Side-chain recognition between a minibinder and an archaeal RNA methyltransferase

The starting design is a 63-residue minibinder whose two helices and connecting loop lie against a loop-rich surface of the probable ribosomal RNA small subunit methyltransferase A from Archaeoglobi. All structures and effects on binding described here are computed, and none was measured in a laboratory.

Target sequence: MRLGQHMVVDRSLIRRIVEYAELDSSDAVLEVGCGTGNLTAAILENCRVIGIEKDGELVRMLENRFRREIESGRFMLIRGDALKVDFPPFTKIVSNIPYEISSPLLFKLFRYRFESAVLMLQREFAERLCGEDSRLGVIAKARCKAEILEFVGRECFKPMPRVESAVVRIVPRPEVEVRNLELFEKFVTFAFSMRRKKIGKIAREFERRFGLRVNLDRETAEKRPEEIGAKVFARIADDIRAR

Starting design: KRDEFLAWFKEEFEKFEKENPWDKPAPGEEYKEQIRKSKEFVAWIMQEFEKYVPKLLEKLRKQ

The binder's Phe9 and Phe13 in the first helix, and Phe41, Val42 and Ile45 in the second, gather around target Pro89. To one side, the connecting loop rests near target Arg113 and Pro172. To the other, the second helix runs past target Arg48, Met76 and Glu71.

The mutation E17K reverses the charge of binder Glu17, a first-helix residue that forms a salt bridge with target Arg113. Predicted binding is essentially unchanged, and the starting design is kept. Lys17 finds no lasting partner, which suggests that the bridge contributes little, as is common for ion pairs exposed to water.

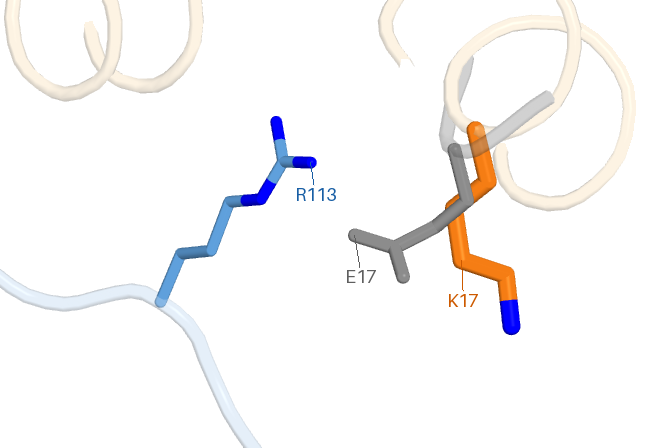
E17K beside target Arg113, with the old side chain in gray, the new one in orange and target residues in blue. Each close-up shows one of several predicted models, with close polar atoms joined by dashes; only those that persist from model to model count as bonds in the text.

In the binder's connecting loop, W22K replaces a tryptophan that rests against target Arg113. The mutation is predicted to impair binding. The mutant cannot be placed reliably on the target, but a plausible reason is that an indole ring suits the flat, cationic end of arginine, whereas lysine repels it.

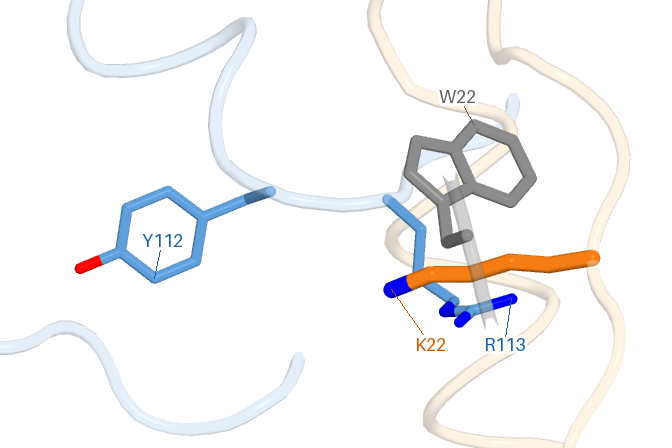
W22K overlaid on the earlier pose, with target Tyr112 and Arg113.

F49I alters the second helix, where binder Phe49 lies over target Gly73 and Met76. This mutant is inferior by the score, and its position on the target is uncertain. Isoleucine is also hydrophobic, so the patch probably calls for the reach or flat face of the ring.

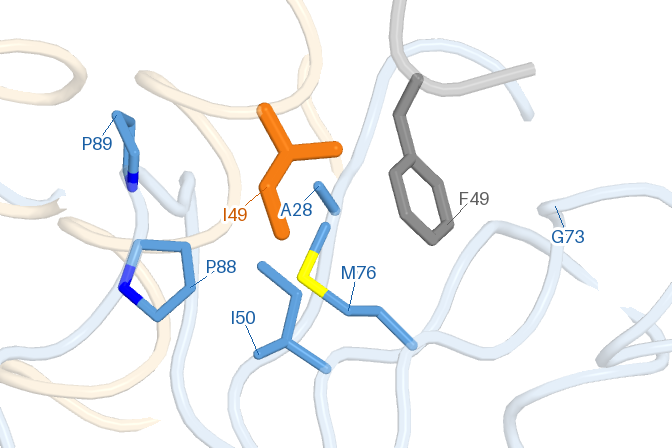
F49I overlaid on the earlier pose, with target residues including Ile50, Gly73 and Met76.

Earlier in the same helix, I35R puts arginine in place of an isoleucine that leans on target Glu115. The change is computed to be unfavorable, and no dependable binding mode emerges. Although arginine could in principle pair with the glutamate, compact nonpolar packing seems to serve better here.

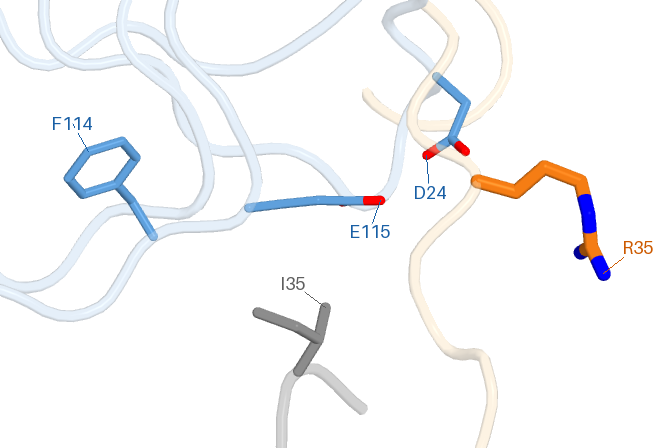
I35R overlaid on the earlier pose, with target Asp24, Phe114 and Glu115.

M46E introduces an acid at binder Met46, which reaches from the second helix to target Arg48 and Met76. It is predicted to diminish binding, and the complex is left poorly defined. Shielding a carboxylate from water beside the target's methionine may cost more than the nearby arginine can repay.

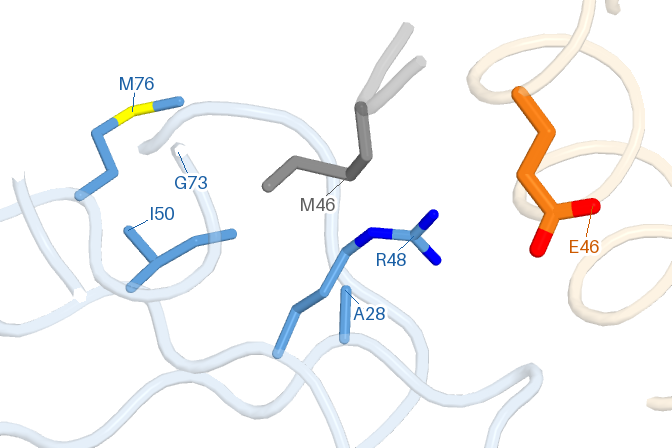
M46E overlaid on the earlier pose, with target residues including Arg48, Ile50 and Met76.

N20H changes binder Asn20, a loop residue whose backbone hydrogen-bonds to target Arg113. By the score, the mutant is inferior to the starting design. It has no trustworthy placement, and the contacts give no direct explanation, since histidine offers the same backbone groups. Asparagine may favor the local shape that presents them.

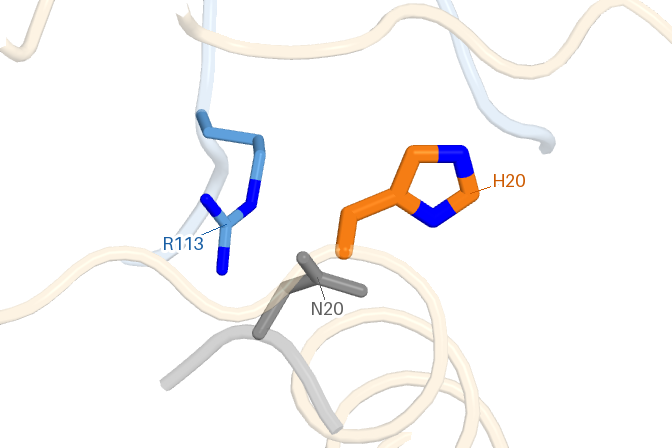
N20H overlaid on the earlier pose, with target Arg113.

Further along the loop, P25S substitutes serine for a proline that touches target Pro172. The mutation is predicted to boost binding greatly, and this mutant becomes the best design so far. Ser25 hydrogen-bonds to target Glu177, binder Trp22 now also lies against target Tyr112 and Pro172, and binder Lys24 hydrogen-bonds to the backbone of target Phe110. Lifting proline's backbone restraint probably lets the whole loop settle more closely.

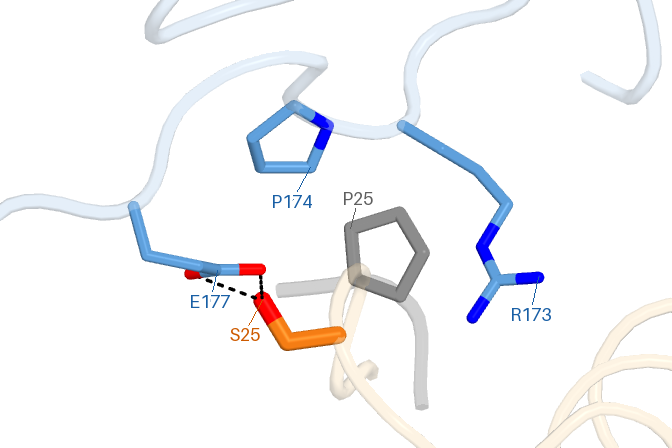
P25S with the old binder overlaid on the new pose, beside target Arg173, Pro174 and Glu177.

With Ser25 carried forward, F49Q exchanges the binder ring that covers target Gly73 and Met76 for a polar amide. The result is computed to be strongly unfavorable. Gln49 still meets Met76 but no longer covers Gly73. Together with the isoleucine mutant, this suggests that a broad aromatic face fits the shallow surface a glycine leaves.

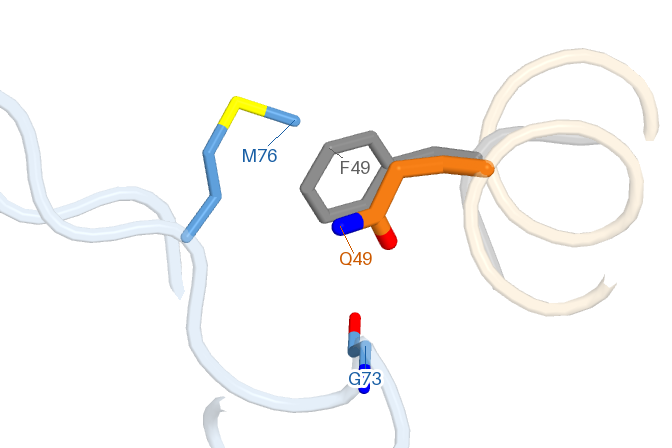
F49Q beside target Gly73 and Met76.

Q47D places an acid at binder Gln47, a second-helix residue that only grazes target Arg48. The change is computed to be about neutral and is not retained. Asp47 does form a salt bridge with Arg48, but the attraction may be offset by the cost of drawing both charges away from water.

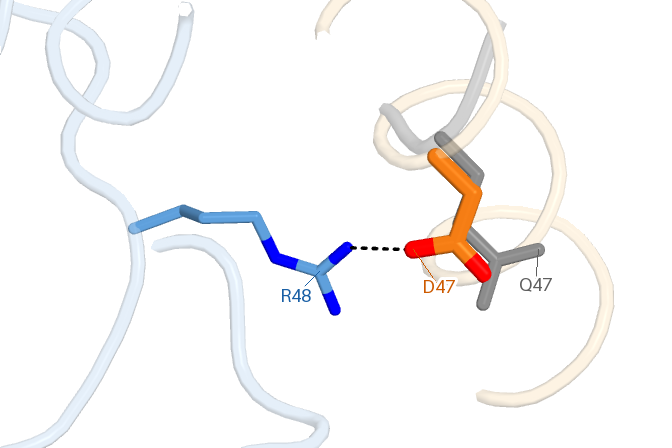
Q47D beside target Arg48.

S25N replaces the binder's loop serine, the hydrogen-bond partner of target Glu177. The mutant is comparable by the score, so serine stays. Asn25 touches Glu177 without the hydrogen bond. The earlier gain therefore seems to owe more to the removal of proline than to that particular bond.

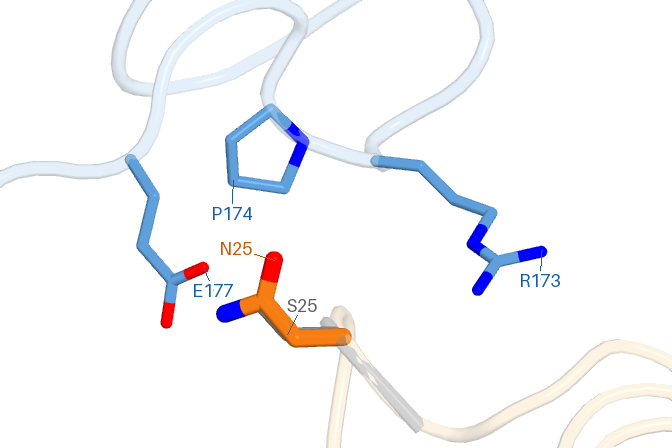
S25N beside target Arg173, Pro174 and Glu177.

M46Y sets an aromatic ring at binder Met46, which in the best design so far contacts target Arg48, Ile50 and Met76. Predicted binding hardly moves, and methionine is kept. Tyr46 lies against target Ala28, Arg48, Ile50 and Pro89 and hydrogen-bonds to the Pro89 backbone. It gives up Met76, however, and binder Ser38 parts from target Arg113. Gains and losses appear to cancel at a site that accepts a large, uncharged side chain more readily than glutamate.

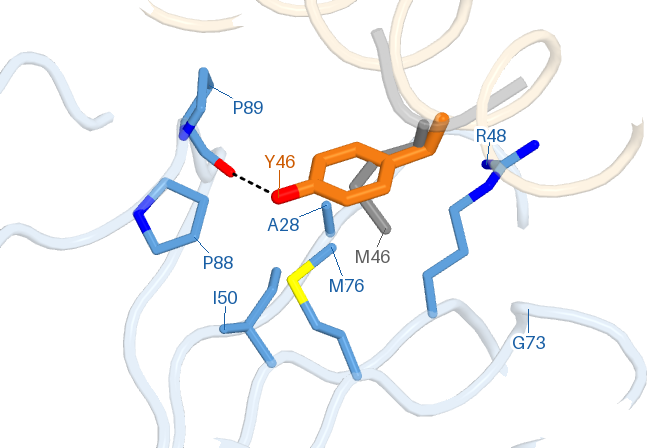
M46Y among target residues including Ala28, Arg48, Ile50, Met76 and Pro89.

In the first helix, F9A removes a binder ring that presses on target Phe87, Pro88 and Pro89. The mutation is predicted to improve binding and joins P25S in the best design so far. Ala9 merely brushes Pro89, and binder Ser38 loses its contact with target Arg113, so the contacts do not explain the gain. One possibility is that the ring crowds this part of the interface.

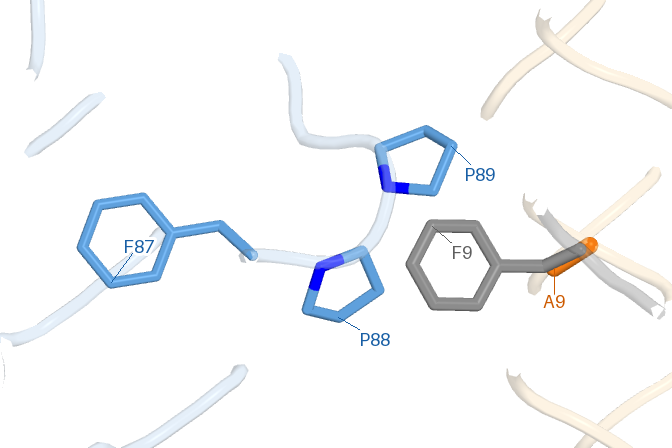
F9A beside target Phe87, Pro88 and Pro89.

F41E puts a charge at binder Phe41, which meets target Pro89 from the second helix. It is predicted to impair binding severely, and the mutant takes up no well-defined position. Aromatic rings pair well with the nonpolar ring of proline, and a carboxylate probably forfeits that fit while being costly to bury.

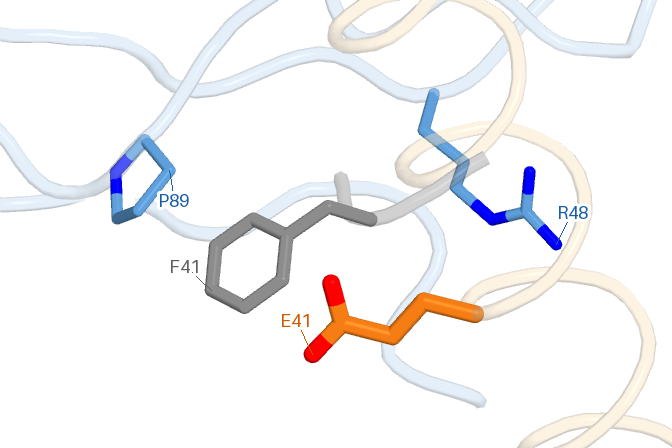
F41E overlaid on the earlier pose, with target Arg48 and Pro89.

V42L lengthens the neighboring binder valine, which sits against target Pro89, Phe90 and Thr91. The mutant is far inferior by the score. Leu42 touches the same residues, but binder Phe41 leaves target Pro89 and binder Met46 leaves target Ile50 and Met76, while binder Leu6 picks up Met76. The larger side chain appears to act as a wedge that shifts the second helix out of its seat.

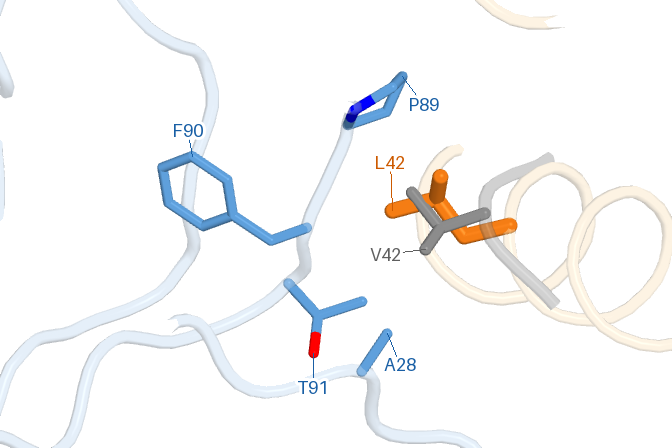
V42L beside target Ala28, Pro89, Phe90 and Thr91.

Near the binder's amino terminus, R2Y replaces an arginine that hydrogen-bonds to the backbone of target Leu77. The change is computed to be favorable and is carried forward with F9A/P25S. Tyr2 rests on target Met76, binder Lys1 gains a salt bridge with target Glu63, and binder Ser38 returns to target Arg113. The ring plausibly suits the methionine's nonpolar surface and helps position the end of the chain.

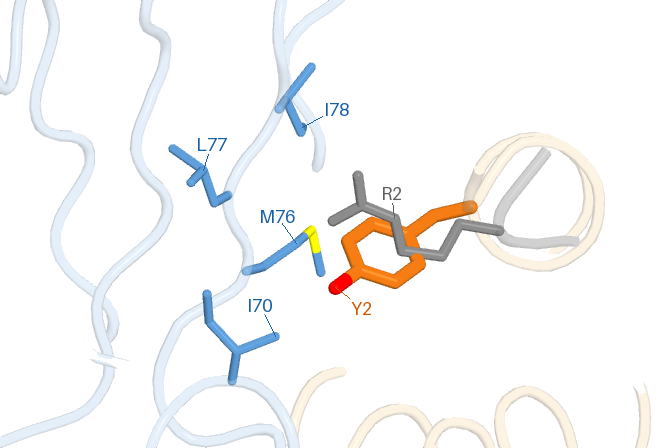
R2Y beside target Ile70, Met76, Leu77 and Ile78.

P21I changes a proline in the binder's connecting loop that makes only glancing contact with target Arg113. Binding is predicted to stay much the same, and the mutation is not kept. Ile21 is just as peripheral, which suggests that the benefit of removing a loop proline depends on where it sits.

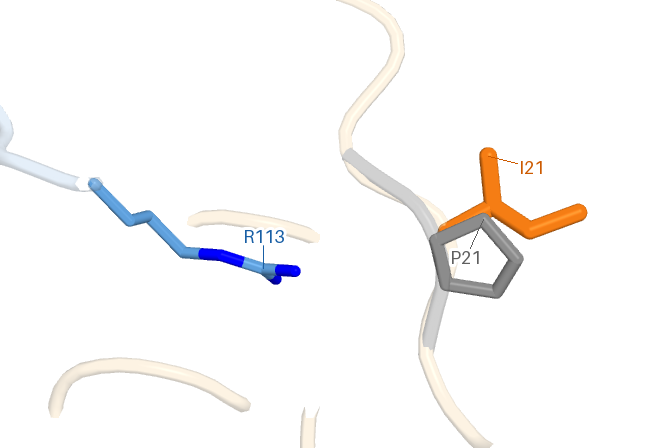
P21I beside target Arg113.

The best design overall is R2Y/F9A/P25S. It is predicted to bind far better than the starting design, and its interface is modelled with confidence.

Final design: KYDEFLAWAKEEFEKFEKENPWDKSAPGEEYKEQIRKSKEFVAWIMQEFEKYVPKLLEKLRKQ

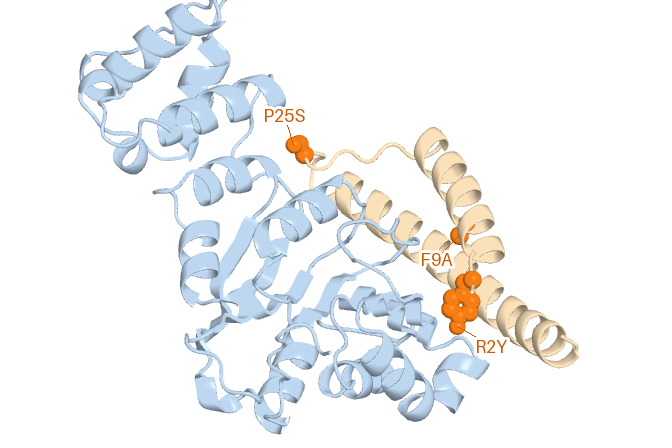
The final complex, with the target in pale blue, the binder in pale orange and the side chains of R2Y/F9A/P25S as orange spheres.

Against this target, the predictions favor a closely fitted nonpolar center over Pro89, Phe90 and Thr91. The binder supplies it with an aromatic ring at position 41 and a compact valine at 42, while alanine serves better than phenylalanine at 9. Around target Gly73 and Met76, they favor phenylalanine at binder position 49, methionine or tyrosine at 46, and tyrosine over arginine at 2. Along the target surface from Phe110 to Glu115 and from Pro172 to Glu177, they favor binder Asn20, Trp22 and Ile35, with a small polar residue such as serine or asparagine at 25.

The computed results argue against proline at binder position 25, histidine at 20, extra bulk at 42, loss of the ring at 49, and charges in place of the packing residues at 22, 35, 41 and 46. Removing the salt bridge at position 17 or adding one at 47 matters little, so predicted binding appears to rest chiefly on nonpolar fit and on a loop that can settle against the target.